# Side-chain swaps in a minibinder against a MarR family regulator

The starting design was a 63-residue minibinder with three helices, modelled against a DNA-binding transcriptional regulator of the MarR family from Oxalobacteraceae.

Target sequence: MRREQPSAAGLDTLMEQAHAVILDGLNQELQVLDITAAQYVIIVNLANARPESIAALCKLLAYDPGAMSRMVRRLERKGLVTRLRSPANSRAFTLELTAAGWSIYPKLIACITRVLEQVLVDFTQDETRKLKELLHKLLSKI

Starting design: DSTEPDAERVRYLRPLGRYWDRRLRADPDDPDAFNGVLMSLAGLTSGGRVWREMFDADDRAEA

Here is the predicted structure of the unmutated complex.
């Protein structure tokens, strides 16, 4: 690198492109499960980060409440998510994975495992470890 | 203003990124955690464009 500081703009583009490659691979893998990458993200966050309402999910994912409500309804039609009225706030719904949603979750993990294996196929173990260390360092600043 | 949506996105995506970062530290071979870190960083660094496009595409595709 020259006199100039490393440009965040170049990193921003690379991160966007890397994310798009992973999403394309994930969408291909998820087709057999009739799941989109967006639906994958919701299911994984309900399983792990456990947002308690549609409002919390919208804030977590920085997405429009009306559009999120439509997406949740689609997941309900697929039998993967259920909506329960919040006891603490009657205007809010608690979101939960159904038994089918929990049953599909390991299959989602298998999909992302294969995508990452393909993306990293030419990486050595040391390169993968270093990449993870650098990602940790980046996240510590955010 | 484009900075205001970015600030809200950072505020709500940061705990998600910390969650996945913590899981990846606990198990470096966890592929869900690795993807979670990458997706959180993409949302936090790219202005969220790919993230929103993914959700908008899903919304348009469902009738």

All structures and binding changes described here came from a computational model, and none was measured.

The binder's second helix laid F34, V37, L38 and L41 against a hydrophobic surface that included target L135 and L139. Its first helix reached from target A62 to target H136. Its third helix set W51 and F55 against target V41 and L61, and ended in an acidic stretch facing target R70 and R74. Each trial made one swap in the current lead, meaning the best design up to that point.

## Trial 1: R14M

Binder R14, in the first helix, rested against the target's last residue, I142, and hydrogen-bonded to its backbone. The swap to methionine left predicted binding essentially where it was, and the starting design remained the lead.

M14 kept the packing but lost the hydrogen bond, and binder L44 slipped off target I142. Binder D58 gained a hydrogen bond to target Q39. The lost contacts were probably either minor or offset by this gain.

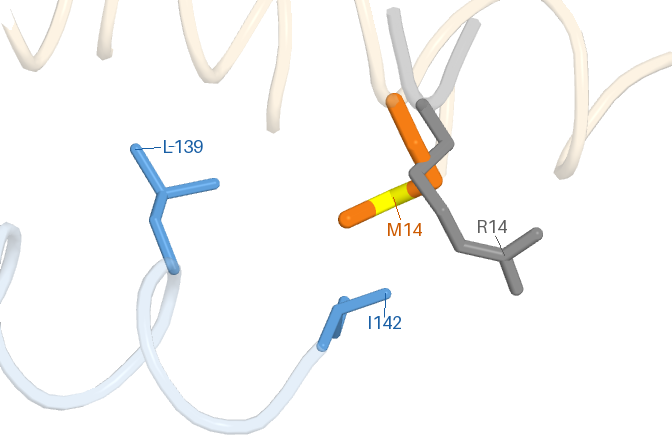
R14M beside target L139 and I142, with the old side chain in gray, the new one in orange and target residues in blue. Each close-up shows one of several predicted models, with close polar atoms joined by dashes; a bond that most other predictions lack is treated as absent in the text.

## Trial 2: R25K

Late in the first helix, binder R25 leaned on target H136. R25K, compared with the current lead, was predicted to preserve affinity for the target, and it was not carried forward.

Lysine touched the same histidine, while binder F34 lost contact with target L120. One long, positively charged side chain apparently served as well as the other.

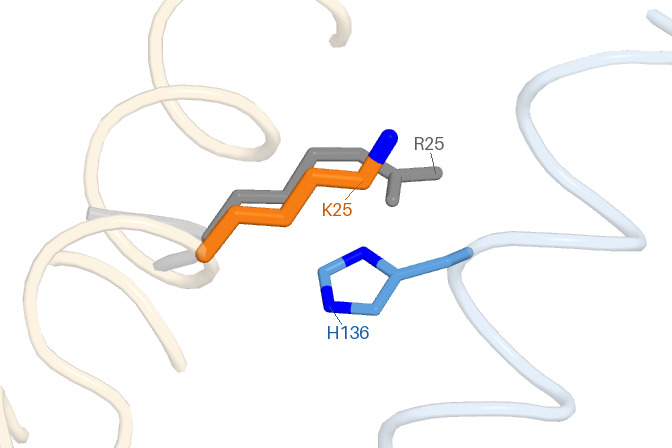
R25K next to target H136.

## Trial 3: R25Y

The same arginine, lying against target H136, was next replaced with an aromatic residue. Against the current lead, R25Y was predicted to leave binding about the same, so the arginine stayed.

Y25 found no lasting contact with the target, and neighbouring binder L24 also let go of target H136. This suggested that packing on the histidine from this end of the helix contributed little.

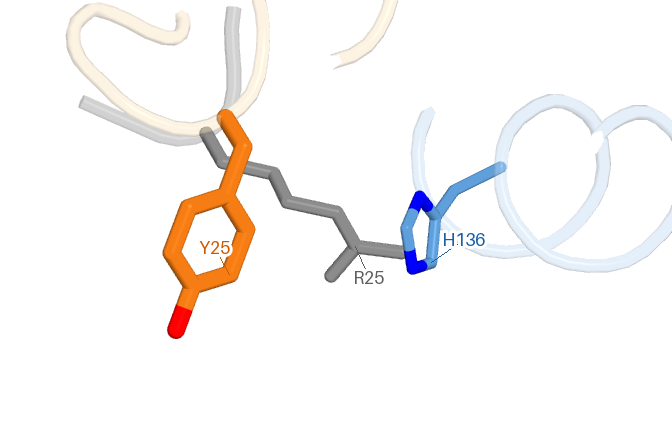
R25Y shown with target H136.

## Trial 4: T45A

Binder T45, in the second helix, only grazed target D12, M15 and I142. The swap to alanine pushed predicted binding sharply upward, and this variant became the current lead.

Although smaller, A45 packed against target D12 and M15. Nearby, binder R18 took over from R14 in hydrogen-bonding to the backbone of target I142. Threonine branches close to the backbone and carries a hydroxyl that is costly to bury, so a lone methyl group may have let the helices sit more snugly. Alanine's stronger preference for helices may also have helped.

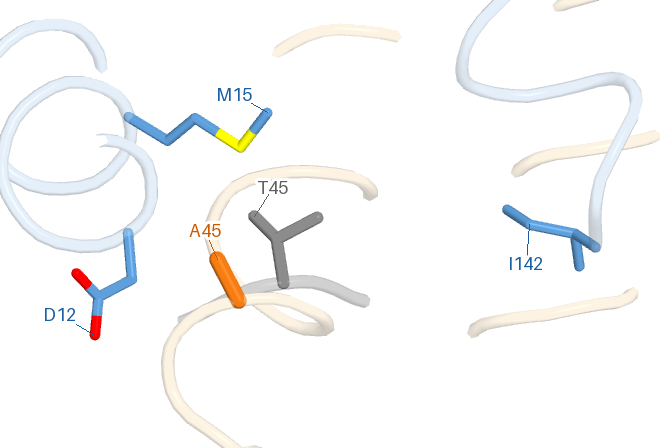
T45A among target D12, M15 and I142.

## Trial 5: D58S

In the third helix, binder D58 hydrogen-bonded to target T36 and Q39, touched target T36, A38 and M71, and formed a salt bridge with target R74. D58S, compared with the current lead, was predicted to enhance affinity, and the swap was kept.

S58 retained only the hydrogen bond and packing with target T36. However, binder F55 now reached target V41, and binder D59 gained a backbone hydrogen bond with target R74. A small neutral side chain plausibly satisfied the threonine without the cost of partly burying a charge.

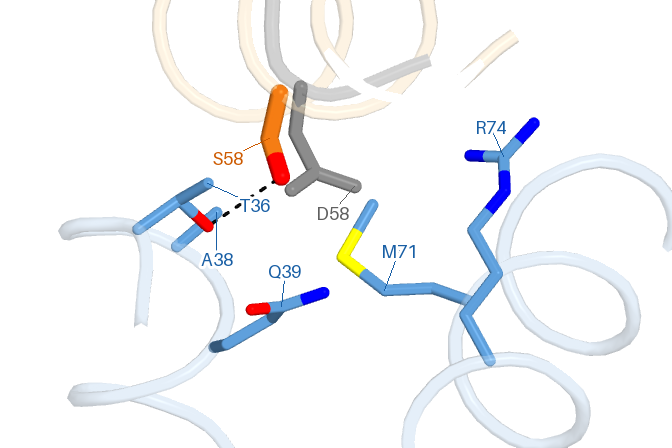
D58S with target T36, A38, Q39, M71 and R74.

## Trial 6: S46R

Binder S46, at the end of the second helix, sat against target E16. Against the current lead, S46R was predicted to make a far poorer binder, and it was dropped.

R46 formed a salt bridge with target E16 and a backbone hydrogen bond with target D12, packing against both. Contacts shifted elsewhere, with binder Y12 losing its packing on target A62 and binder R23 its packing on target N48. These changes did not readily explain so large a fall. One possibility was that a bulky residue disturbed the close fit around binder A45.

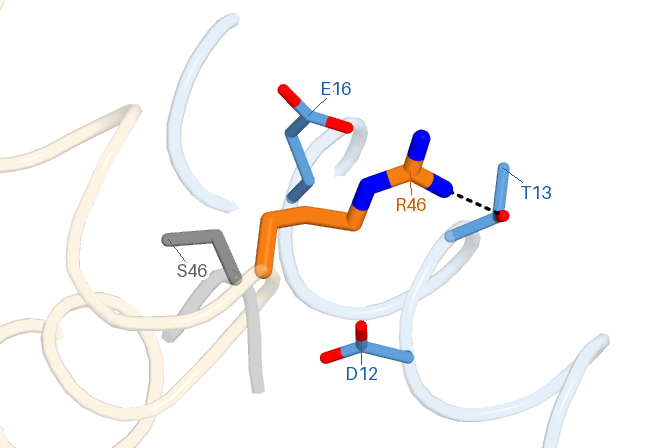
S46R near target D12, T13 and E16.

## Trial 7: L16I

Binder L16, midway along the first helix, made a hydrophobic contact with target L60. The swap to isoleucine moved predicted binding essentially nowhere, and leucine was retained.

I16 lay against target A56 and L57 instead. Binder R9 and Y12 left target A62, with R9 moving onto target L60 and Y63. This region seemed to accept two arrangements of similar worth.

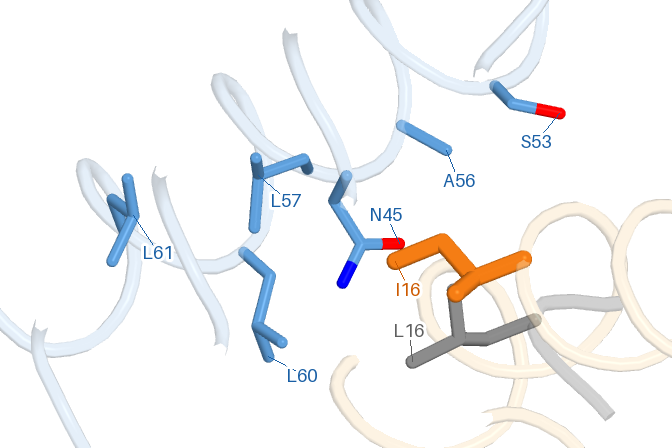
L16I with nearby target residues, including A56, L57, L60 and L61.

## Trial 8: D21H

Binder D21, in the first helix, hydrogen-bonded to target H136 and packed against both it and target L139. D21H, compared with the current lead, was predicted to reduce affinity for the target, so it was set aside.

H21 made the same contacts, but binder R18 lost its hydrogen bond to target I142 and binder F34 parted from target L120. A new salt bridge from binder D29 to target K132 evidently did not compensate. The compact, negative aspartate may simply have suited the target histidine better than a second ring did.

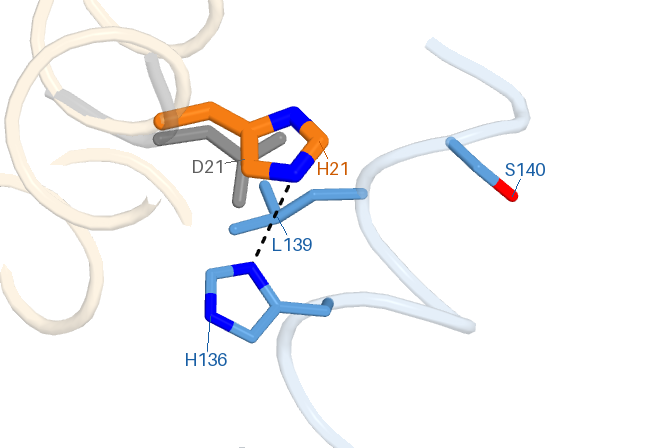
D21H beside target H136, L139 and S140.

## Trial 9: L41Y

In the second helix, binder L41 nestled against target L138 and L139. Against the current lead, L41Y was predicted to give a poorer binder, and leucine stayed.

Y41 touched target M15 and L138 but no longer L139. Farther away, binder W20 lost its packing on target V44 and N48, and binder R9 its hydrogen bond to target A62. The longer, rigid ring with its polar tip probably fitted this aliphatic patch badly and shifted the binder.

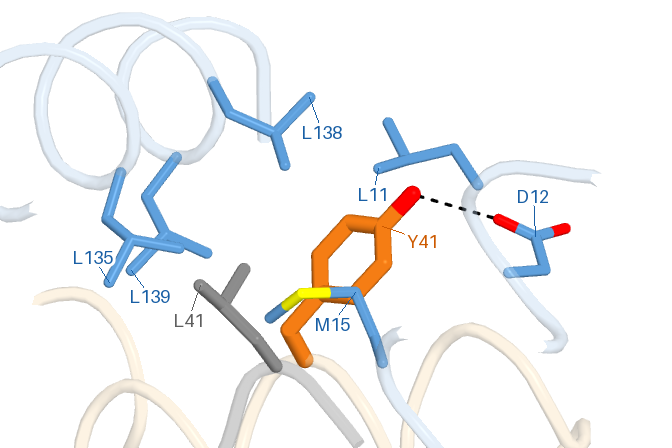
L41Y amid target residues that include M15, L135, L138 and L139.

## Trial 10: E4M

Binder E4, in the N-terminal loop, had no consistent partner on the target. The swap to methionine pushed predicted binding upward, and the variant became the current lead.

M4 settled against target A62, Y63 and D64, while binder M54 regained contact with target A37. Glutamate would tend to be repelled by target D64, so a flexible, uncharged side chain likely allowed the binder's tail to lie along this target loop.

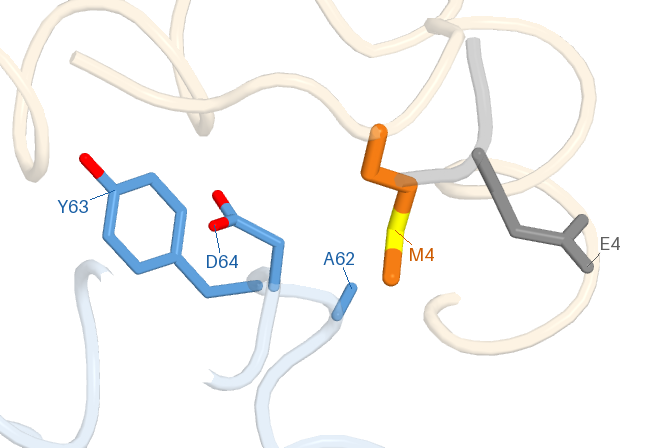
E4M at the target loop containing A62, Y63 and D64.

## Trial 11: W20Y

Binder W20, in the first helix, covered target V44, N45 and N48 and hydrogen-bonded to N45. W20Y, compared with the current lead, was predicted to enhance affinity, and it was carried forward.

Y20 kept only the hydrogen bond. Binder L16 now touched target L61, and target D64 traded hydrogen bonds with binder S2 and T3 for a backbone hydrogen bond with binder M4 and a salt bridge with binder R9. The smaller ring may have let the first helix settle better while still offering the asparagine a polar partner.

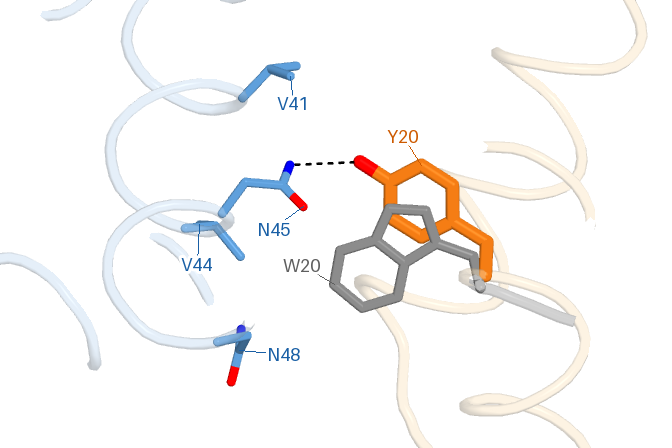
W20Y facing target V41, V44, N45 and N48.

## Trial 12: T3H

Binder T3, in the N-terminal loop, made only glancing contact with target D64. Against the current lead, T3H was predicted to give an equivalent binder, and it was not adopted.

H3 was just as loosely engaged. Binder D56 no longer sat close to the like charge of target D64, but this brought no clear benefit. The side chain at position 3 seemed too peripheral to matter much.

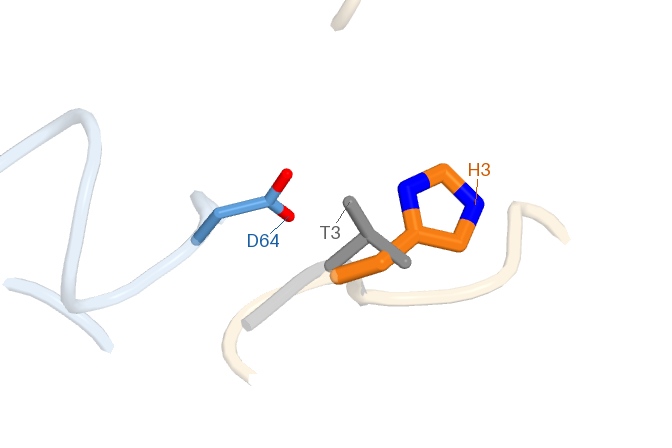
T3H near target D64.

## Trial 13: Y19R

In the current lead, Y19 of the binder's first helix merely brushed target N45, N48 and A49. The swap to arginine basically held predicted binding level, so the lead did not change.

R19 reached target L60, while binder F55 lost contact with target L61 and binder E62 gained one with target T36. These small gains and losses may have cancelled out.

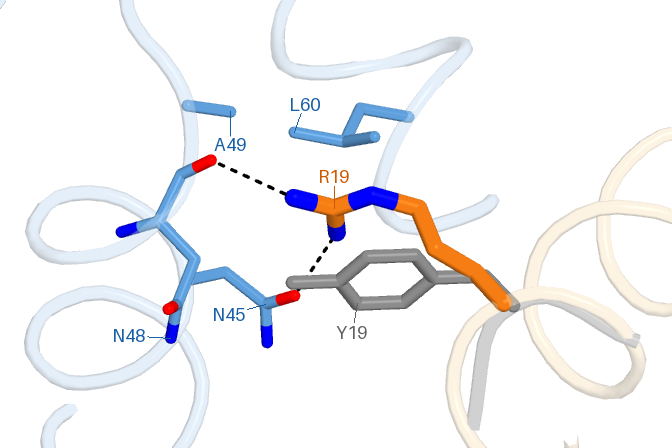
Y19R with target N45, N48, A49 and L60.

## Trial 14: E62Q

Binder E62, at the end of the third helix, formed a salt bridge with target K78 and a hydrogen bond with target Q39. It also met target R74 through packing and a backbone hydrogen bond, and lay near the negative charge of target D34. E62Q, compared with the current lead, was predicted to preserve affinity, and glutamate remained.

Q62 kept only the packing on target R74. Relief from the repulsion plausibly balanced the loss of the polar contacts.

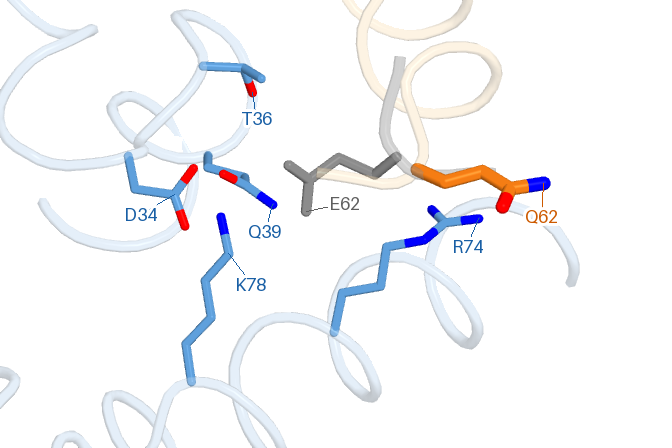
E62Q among target D34, T36, Q39, R74 and K78.

## Trial 15: R25S

Binder R25 still rested on target H136 from the first helix. Against the current lead, R25S was predicted to leave the binder neither better nor worse, and the swap was not kept.

The short serine scarcely reached target H136, and binder L24 lost its contact there. Together with the lysine and tyrosine variants, this suggested that neither charge nor length was important at position 25.

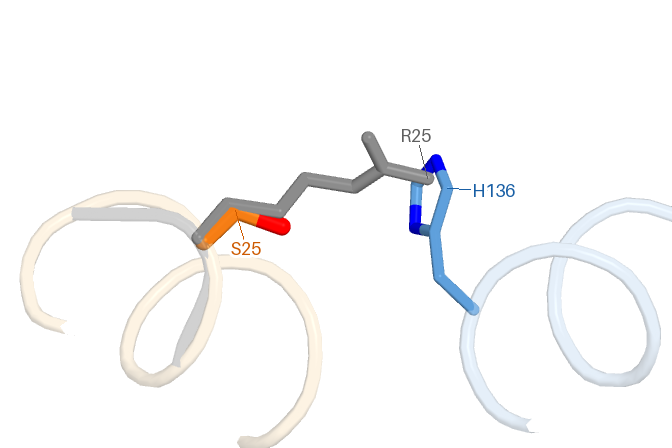
R25S alongside target H136.

## Trial 16: P28V

Binder P28, in the loop between the first two helices, hydrogen-bonded through its backbone to target K132. The swap to valine pushed predicted binding in neither direction, and proline stayed.

V28 made the same bond. Because the contact used the main chain, it probably depended little on which of these side chains was attached.

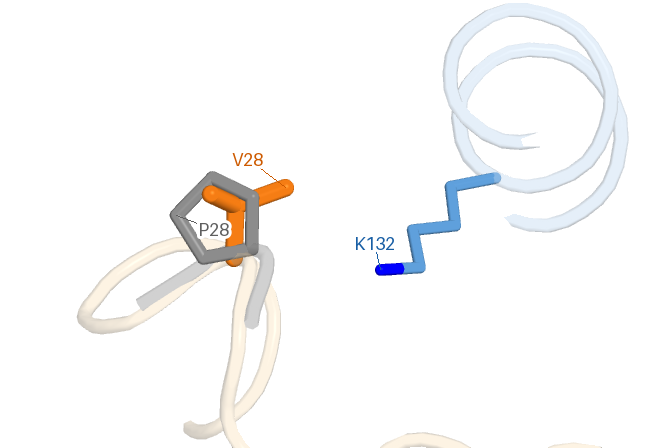
P28V next to target K132.

## Trial 17: R18V

Binder R18, in the first helix, lay against target I142 and hydrogen-bonded to its backbone. R18V, compared with the current lead, was predicted to maintain affinity, and the lead was left as it stood.

V18 had no persistent target contact, and binder D56 moved away from the like charge of target D64. As with R14M, a hydrogen bond to the target's last residue appeared dispensable, perhaps because chain ends tend to be mobile and exposed to water.

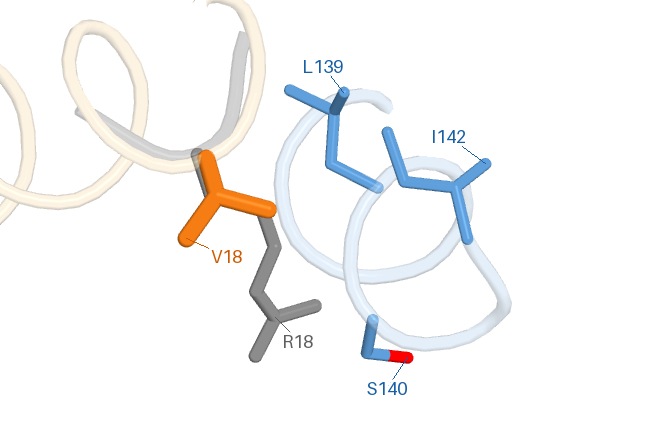
R18V shown with target L139, S140 and I142.

## The final design and what the target favored

The best design overall was the variant from trial 11, which carried T45A, D58S, E4M and W20Y. It was predicted to bind far better than the start, and its interface was modelled with confidence.

Final design: DSTMPDAERVRYLRPLGRYYDRRLRADPDDPDAFNGVLMSLAGLASGGRVWREMFDASDRAEA

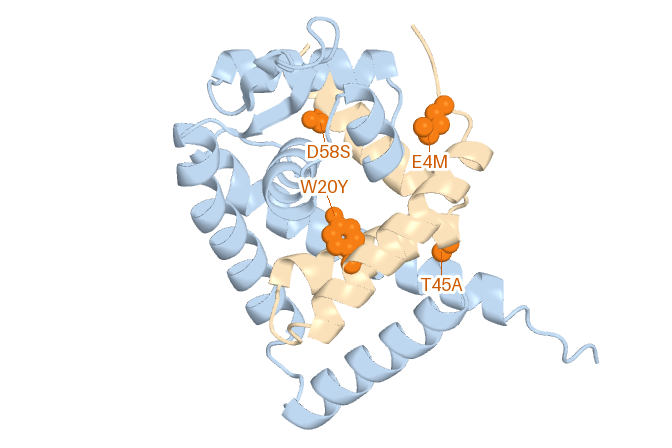
The final complex, with the target in pale blue, the binder in pale orange and the side chains that differ from the start as orange spheres.

The modelled interface rested on two hydrophobic groups. Binder F34, V37, L38 and L41 covered the leucine-rich surface around target L135 and L139, while binder W51, M54 and F55 met target L23, V41, L61 and M71. Salt bridges joined binder R49 to target E16, and binder D59 to target R70 and R74. Of these binder positions only 41 was varied, so the importance of the others was inferred from their contacts.

On the binder, the predictions favored a small alanine at 45 against target D12, a small neutral hydrogen-bonding residue at 58 beside target T36, a flexible nonpolar residue at 4 along the loop around target Y63, and tyrosine over tryptophan at 20 facing target N45. They argued against added bulk in the form of histidine for aspartate at 21, tyrosine for leucine at 41 and, above all, arginine for serine at 46. The swaps tried at 3, 14, 16, 18, 19, 25, 28 and 62 made little difference. Overall, the predictions favored side chains sized to their sites, and an extra salt bridge or hydrogen bond was a poor guide to the outcome.